# Shaping a minibinder against a ToxN/AbiQ family toxin

The target is a ToxN/AbiQ family toxin from a type III toxin-antitoxin system of Gammaproteobacteria. The site combines a loop and its flanking helices near the C-terminal end with loops, strands and a short helix from earlier in the chain.

Target sequence: MKFYVIDDAYIKYLKSCDGKVRENKGRPYIGVVLEVNGVEFLAPLTSYKSKQDSIPDTSPLIFKMHELGNEENKLGMVQLNNMVPVLSSEKNLLDLSAQAPKYQNLLNLQQQYLRKNKEKLQKRANKLYKIVSKGYAIVLISKCCDFDTLEAAMKNYLSQVNQSVSQDQLVTLTKMFAKN

The starting binder, 68 residues long: SKAELARLLVDFFVGDSDDDIAEYYDGDDALAISKTALFSEFMSYPDGEFEDLVSLFRDDLEEFARRR

The two are predicted to dock like this:
Amino acid sequence: MKFYVIDDAYIKYLKSCDGKVRENKGRPYIGVVLEVNGVEFLAPLTSYKSKQDSIPDTSPLIFKMHELGNEENKLGMVQLNNMVPVLSSEKNLLDLSAQAPKYQNLLNLQQQYLRKNKEKLQKRANKLYKIVSKGYAIVLISKCCDFDTLEAAMKNYLSQVNQSVSQDQLVTLTKMFAKN
Amino acid sequence: SKAELARLLVDFFVGDSDDDIAEYYDGDDALAISKTALFSEFMSYPDGEFEDLVSLFRDDLEEFARRR
């Protein structure tokens, strides 16, 4: 299980399409990548905060992490409710060894937990995607990203980049011909 | 029964406390979820849609019920 940083311009674009996308002002948007419905999604990581204790371990919105062999050490959660679709061009591998020592230790423990529990994490992500797509449990999912809207936004983002390059090429050619 | 499964699903999603309002952390703010509203939502579904929802979580709910 690898950790990634998502391109800042891309996440801002997604937020313009769905206000439920979280901003990570000034900080890297760090998460794990899961394949959900044939699309790669980045699900952000958070460190432990005591407010998370009110969330049941069974919630479809998140996935709690613990130190392997020391379940009392809570490591935060994967925020599946905030997962976003990502293109290969818009994610970069996080180098854990380059992080500050305390943060590196947290990420290593989280990675060990997620590696051990990969199947459970993947199943939960798939189930959340399905209840959001079908509009089930509206009271619960009101804060979730709109996965279908964001998938369309991702496809449009790639199309806009390709069209911009094509338009620039056409303008250049048009100017060349007009001079003659 | 549908009502028993709906109650189990509510407890599974948001916790089994006696309080009607489940506090849900979503970053900096708590999300307040009415367990009665969620239960009423489930009871309002056509039986086919409710069964579809339950089937998504069937193994999880069986495990959850065993631990209670």
């Amino acid at each position: 299980m690898k950790f990634y940083v998502i391109d800042d311009a891309y996440i801002k674009y997604l937020k313009s399409c769905d206000g439920k996308v979280r901003e990570n002002k000034g900080r890297p948007y760090i998460g794990v990548v899961l394949e959900v419905n044939g699309v790669e999604f980045l699900a952000p990581l958070t460190s432990y905060k005591s407010k998370q204790d009110s969330i049941p371990d069974t919630s479809p919105l998140i996935f709690k992490m613990h130190e392997l062999g020391n379940e009392e050490n809570k490591l935060g959660m994967v925020q599946l409710n905030n997962m976003v679709p990502v293109l290969s061009s818009e994610k970069n591998l996080l180098d854990l060894s380059a992080q500050a020592p305390k943060y590196q230790n947290l990420l290593n423990l989280q990675q060990q937990y997620l590696r051990k529990n990969k199947e459970k994490l993947q199943k939960r992500a798939n189930k959340l995607y399905k209840i959001v797509s079908k509009g089930y449990a509206i009271v619960l999912i009101s804060k979730c990203c709109d996965f279908d809207t964001l998938e369309a936004a991702m496809k449009n983002y790639l199309s806009q980049v390709n069209q911009s390059v094509s338009q620039d090429q056409l303008v250049t050619l048009t100017k060349m011909f007009a001079k003659n | 029964s549908k009502a028993e499964l709906a109650r189990l699903l509510v407890d599974f999603f948001v916790g089994d406390s006696d309080d009607d309002i489940a506090e849900y952390y979503d970053g900096d703010d708590a999300l307040a979820i009415s367990k009665t509203a969620l239960f009423s939502e489930f009871m309002s579904y056509p039986d086919g849609e409710f069964e579809d929802l339950v089937s998504l979580f069937r193994d999880d709910l069986e495990e959850f019920a065993r631990r209670r």

All the structures here, and every gain, loss or tie, are computational estimates rather than measurements. Each design was compared with the current lead, initially the starting binder. Swaps always refer to binder residues.

## The helices facing the target's Y136 loop

The first design was E23H/L38I/L53W. E23 had made a backbone hydrogen bond to the target's S54, while L38 lay against its A137 and L53 against its Y136. The modelled interaction got much weaker. H23 kept the bond, I38 shifted to V139, and W53 added I131, but binder D52 lost its salt bridge to K134. The reshaped side chains may have unsettled the helices.

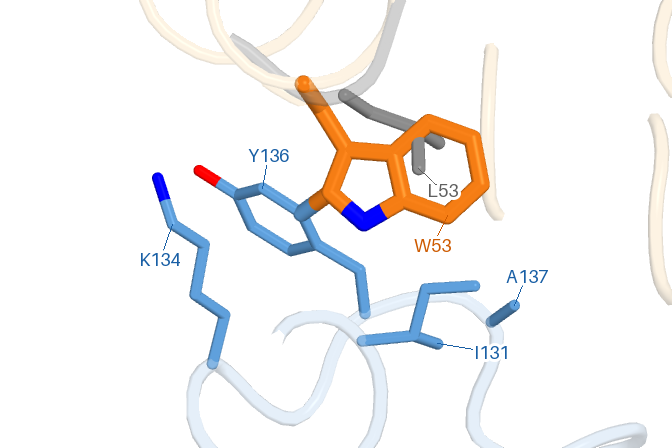
L53W beside target I131, K134, Y136 and A137, with the old side chain gray, the new one orange and the target's residues blue. The close-ups each come from a single predicted structure, whose polar contacts are dashed; a bond that most other predictions lack is treated as absent in the text.

In L38W/E49V/R67D, the swaps replaced the leucine on target A137, a glutamate against Y136 and an arginine with no lasting contact. This design was far inferior by the score. V49 stayed on Y136, but W38 moved to V139 and L140, and binder E41 lost its hydrogen bond to the A137 backbone. Both replacements for L38 had given up A137, hinting that leucine's shape suits the spot.

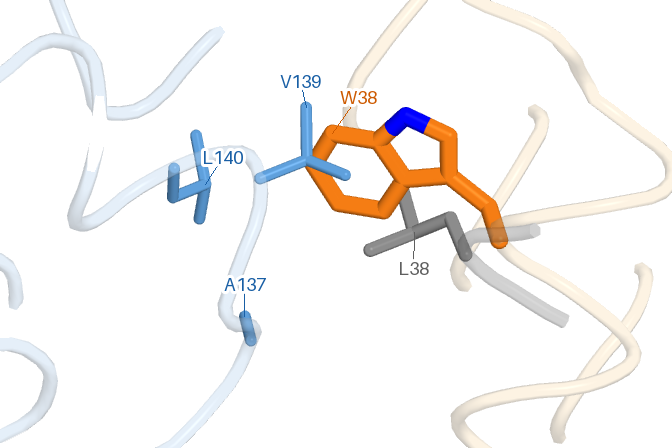
L38W with target A137, V139 and L140.

Next came S34A/Y45Q/D52I/L56Y. S34 had grazed the target's V139, and L56 rested on its K130. Y45 and D52 both leaned on Y136, with Y45 hydrogen-bonding to the A137 backbone, and D52 bonding to Y136 and pairing with K134. The modelled interaction weakened sharply. Y56 gained Y136 and a backbone bond to K127, but Q45 only skimmed the loop and I52 offered no polar group. Those lost polar links may have outweighed the gains.

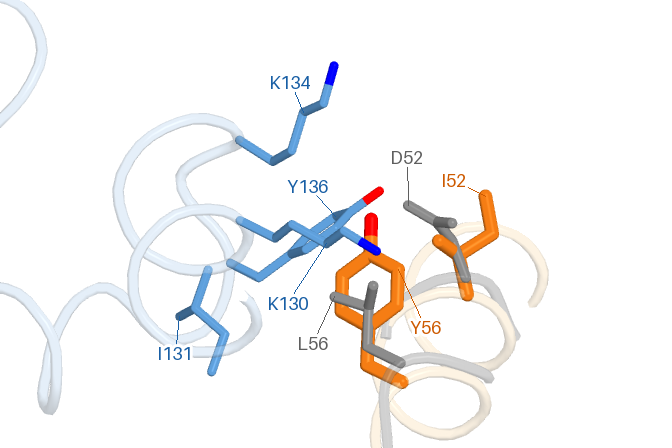
L56Y and D52I among target K130, I131, K134 and Y136.

## The first strand and the loop's backbone

E23Y/D26E/E49L altered two residues with backbone bonds to the target, at S54 and R22 respectively, plus the glutamate on Y136. By the score, little changed. Y23 kept its bond, which needs no particular side chain, E26 bonded to N82 instead, and L49 remained on Y136. Binder D52 lost its contacts, so these seemed dispensable here.

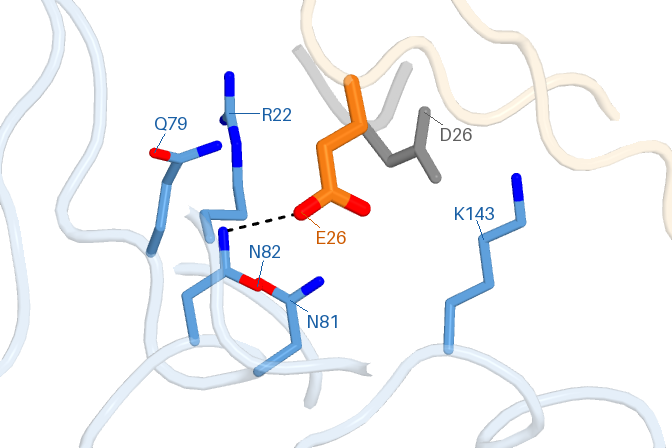
D26E near target R22, Q79, N81, N82 and K143.

G15L/E23Y/E41N/Y45F involved a glycine just within reach of target P56, the S54 partner, and two residues bonded to the loop. E41 had hydrogen-bonded to the backbone of A137, I138 and V139, and Y45 to that of A137. The result was a far weaker modelled interaction. L15 reached S54, but the shorter N41 bonded only to I138, and F45 lacked the hydroxyl for its bond. A poorer grip on the backbone was a plausible cause.

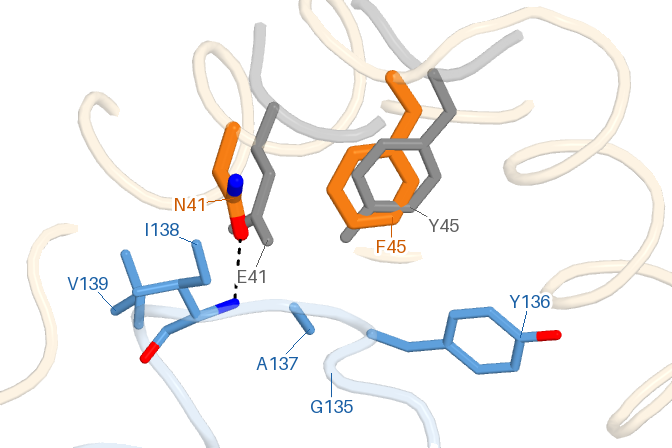
E41N and Y45F along target residues G135 to V139.

With F12L/S40E/E49D, the old residues were a phenylalanine against target T58, a serine off the interface and the glutamate on Y136. The modelled interaction held about steady. L12 preserved both the packing and a backbone bond to T58, and D49 still met Y136, suggesting that neither position needed its larger side chain.

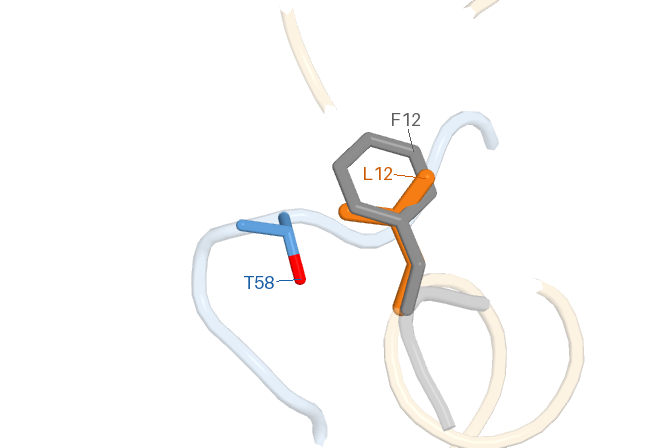
F12L next to target T58.

D26T/I33V/E41Y changed the residues meeting the target's R22, L140 and A137–V139 backbone, respectively. It proved inferior by the score. T26 bonded to Q79, V33 only brushed V139, and Y41 lay over A137 and I138 without hydrogen bonds. A carboxylate can accept bonds from successive backbone NH groups, which a ring probably could not imitate.

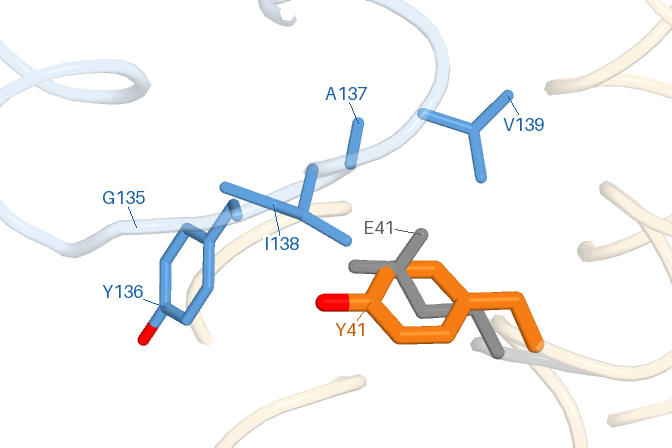
E41Y facing target residues G135 to V139.

E41I/Y45R/E49K/D52E replaced the pair bonded to the target loop's backbone and two acids against its Y136. The modelled interaction became much weaker. I41 made only nonpolar contacts, R45 bonded to the G135 backbone, K49 drifted from Y136, and E52 had no salt bridge to K134. Besides the lost bonds, adding positive charge near the target's lysines may have hurt.

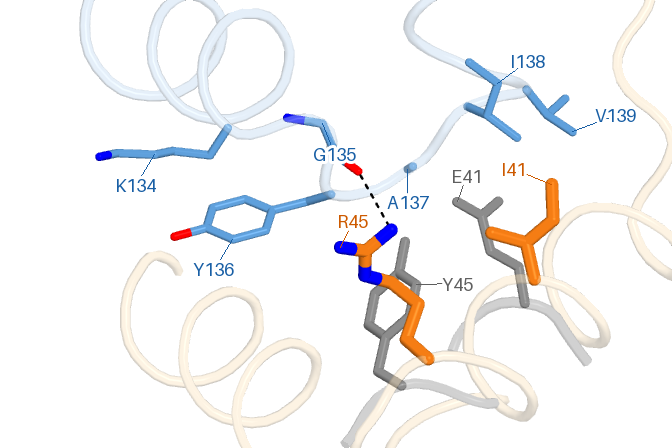
E41I and Y45R with target residues K134 to V139.

## Around the target's I55 and P60

In F13W/Y25M/E49D, F13 had sat against the target's P60 and L140, Y25 against its K51, and E49 against its Y136. The design was inferior by the score. W13 spread onto I131 and A137, M25 made only glancing contacts, and binder F42 lost A137. Since E49D had been tolerated before, crowding by the tryptophan or the loose methionine seemed likelier causes.

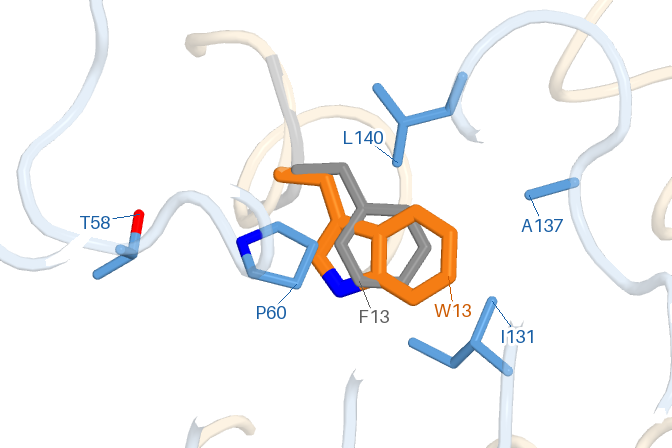
F13W amid target T58, P60, I131, A137 and L140.

E23Y/Y24V/A30V/L56I followed. Besides E23's bond to target S54, Y24 had covered I55, S59 and L61 and hydrogen-bonded to S59, A30 had no lasting contact, and L56 met K130. The modelled interaction got stronger, and this became the current lead, with all four swaps carried forward. Y23 lay against S54, V24 retained only L61, V30 reached K51, and I56 spanned K127, K130 and Y136. Binder Y25 gained Q79 and a backbone bond to N81, so the smaller V24 may have let the strand settle differently, though no swap was isolated.

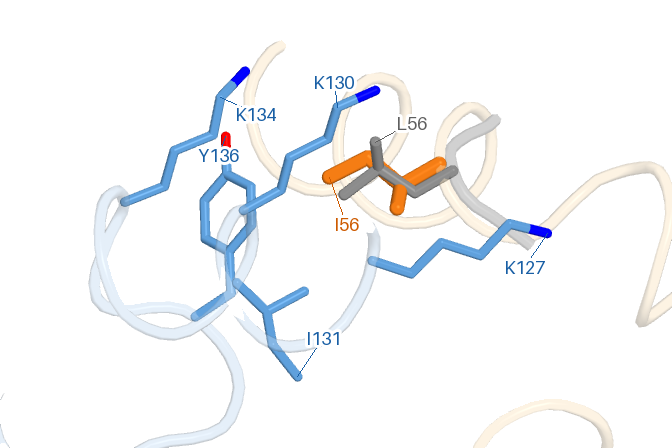
L56I beside target K127, K130, I131, K134 and Y136.

Y23R/V24F/D59A replaced the new lead's contacts with target S54 and L61, and an aspartate paired with K127. It was roughly level by the score. R23 bonded to S54 through the backbone and A59 lost the salt bridge. F24 added I55, P56 and S59, while binder Y25 let go of I55, M77 and Q79, so gains and losses may have cancelled.

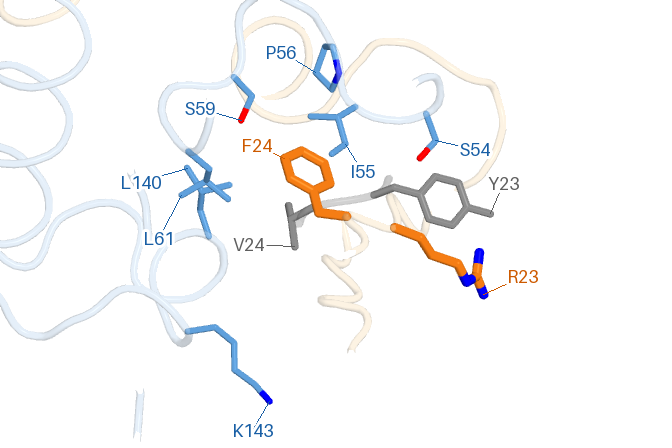
V24F and Y23R near target S54, I55, P56, S59 and L61.

## The strand and helices together

F13I/V24A/G27R/E41D changed residues on the target's P60 and L140, its L61, its Q79 (through a backbone bond) and its A137–V139 backbone, respectively. A much weaker modelled interaction resulted. I13 kept its packing, but A24 lost L61, and the binder's new arginine sat near the target's R22 and R27, where repulsion was likely. The shorter D41 bonded to I138 and V139 but missed the bond to A137.

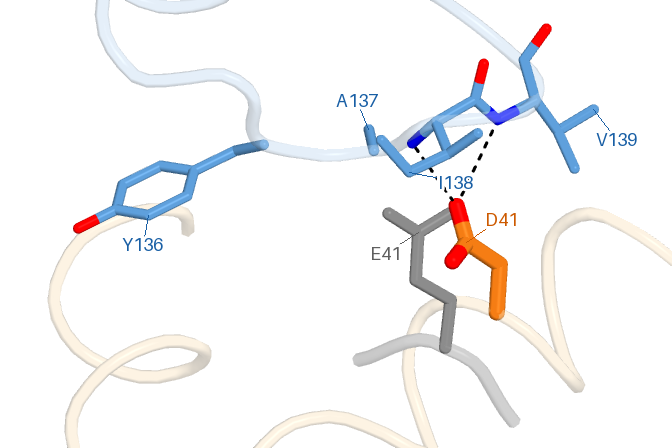
E41D with target Y136, A137, I138 and V139.

In D11T/V24E/D26S/E41W, D11 had been off the interface, V24 met target L61, D26 met K143, and E41 held the loop backbone. This design was greatly inferior by the score. E24 and S26 found hydrogen bonds to S59 and N81, but W41 merely touched I138. The new bonds apparently could not make up for losses at the loop and around binder Y25.

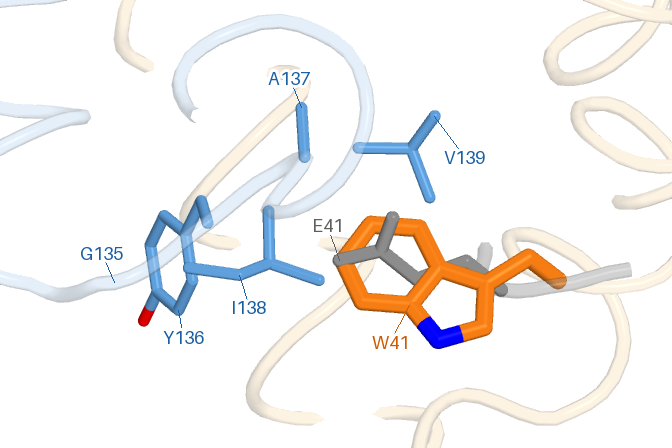
E41W alongside target residues G135 to V139.

L31Q/D52E/F64Q exchanged a leucine on target K143, the aspartate linking K134 and Y136, and a phenylalanine grazing T58. The modelled interaction was essentially unchanged. Both glutamines made little or no contact, suggesting peripheral positions, while E52 kept the salt bridge and hydrogen bond despite its extra length.

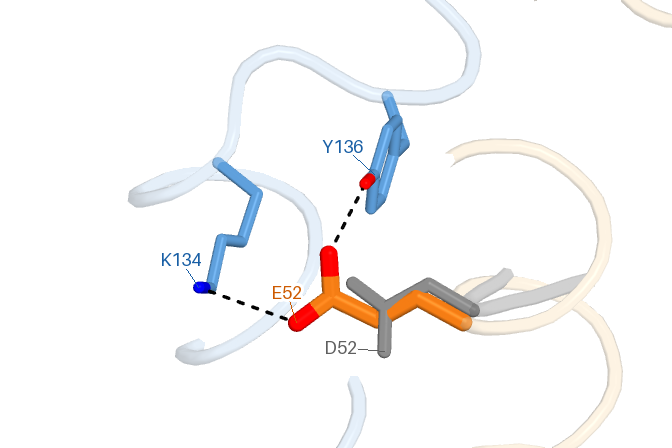
D52E with target K134 and Y136.

F12T/V14I/E41F/L53F altered the T58 partner, a valine skimming target P56 and L140, the backbone-binding glutamate and the leucine on Y136. By the score, it was markedly inferior. T12 kept T58 and I14 stayed marginal. Both phenylalanines touched more of the target, yet F41 formed no hydrogen bonds, and binder L38 and F42 lost A137. The rings may have displaced their neighbours.

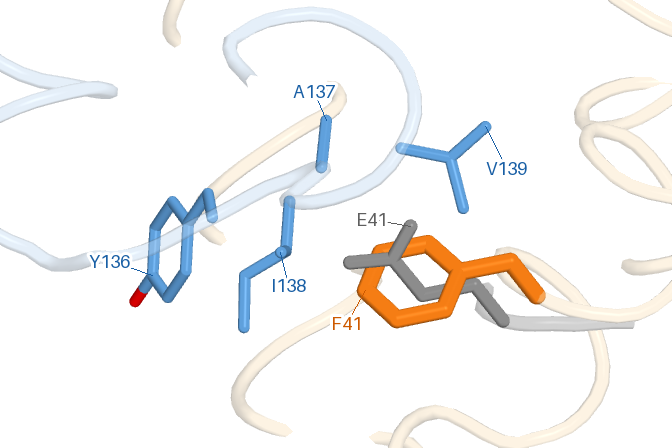
E41F against target Y136, A137, I138 and V139.

In F13L/Y25M/F57Y, F13 had contacted target P60 and L140, and F57 had met P60, K127 and I131. Y25 lay against I55, I62, M77 and Q79, with a backbone bond to N81. The design was superior by the score and became the current lead. L13 kept its partners, Y57 gave up P60, and M25 nestled against I55, I62 and M77 while retaining the N81 bond. Binder D26 and D28 gained salt bridges to K20 and R22. Y25M had earlier appeared in an inferior design, so its fit probably depended on the accompanying swaps.

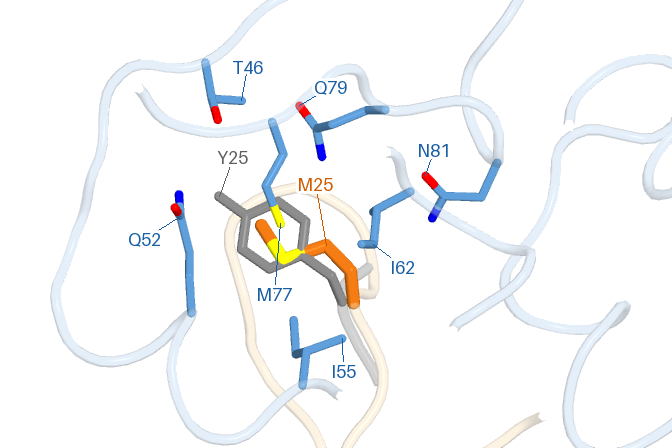
Y25M among target I55, I62, M77, Q79 and N81.

## What the target asks of a binder

That last design was the best overall, far superior to the start by the score, with a confidently predicted interface. It carried F13L/E23Y/Y24V/Y25M/A30V/L56I/F57Y.

Final sequence: SKAELARLLVDFLVGDSDDDIAYVMDGDDVLAISKTALFSEFMSYPDGEFEDLVSIYRDDLEEFARRR

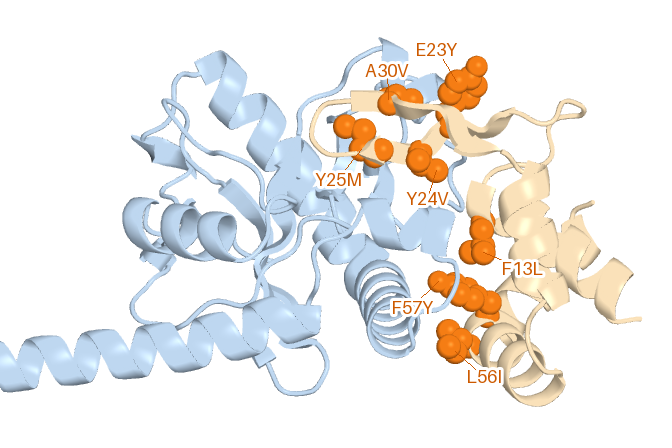
The final complex, with the target pale blue, the binder pale orange and side chains that differ from the start as orange spheres.

The predictions favor glutamate at binder position 41 and tyrosine at 45, both hydrogen-bonded to the backbone of the target's loop around A137. Leucines at 38 and 53 lie against the same loop. Every design replacing any of these was inferior, although always with other swaps present.

Elsewhere, they favor moderately sized hydrophobic side chains on the binder: L13 at target P60 and L140, M25 at I55, I62 and M77, V30 at K51 and I55, and I56 between K127 and Y136, with the ring of Y57 against I131. Binder acids at 26, 28, 52, 59 and 60 complement the target's lysines and arginine, though individual salt bridges appeared expendable. Positions 12, 23 and 49 tolerated some variety.

The predictions argue against tryptophan at binder positions 13, 38 and 53, against positive charge near the target's basic residues, and against trading hydrogen bonds to the loop backbone for extra bulk.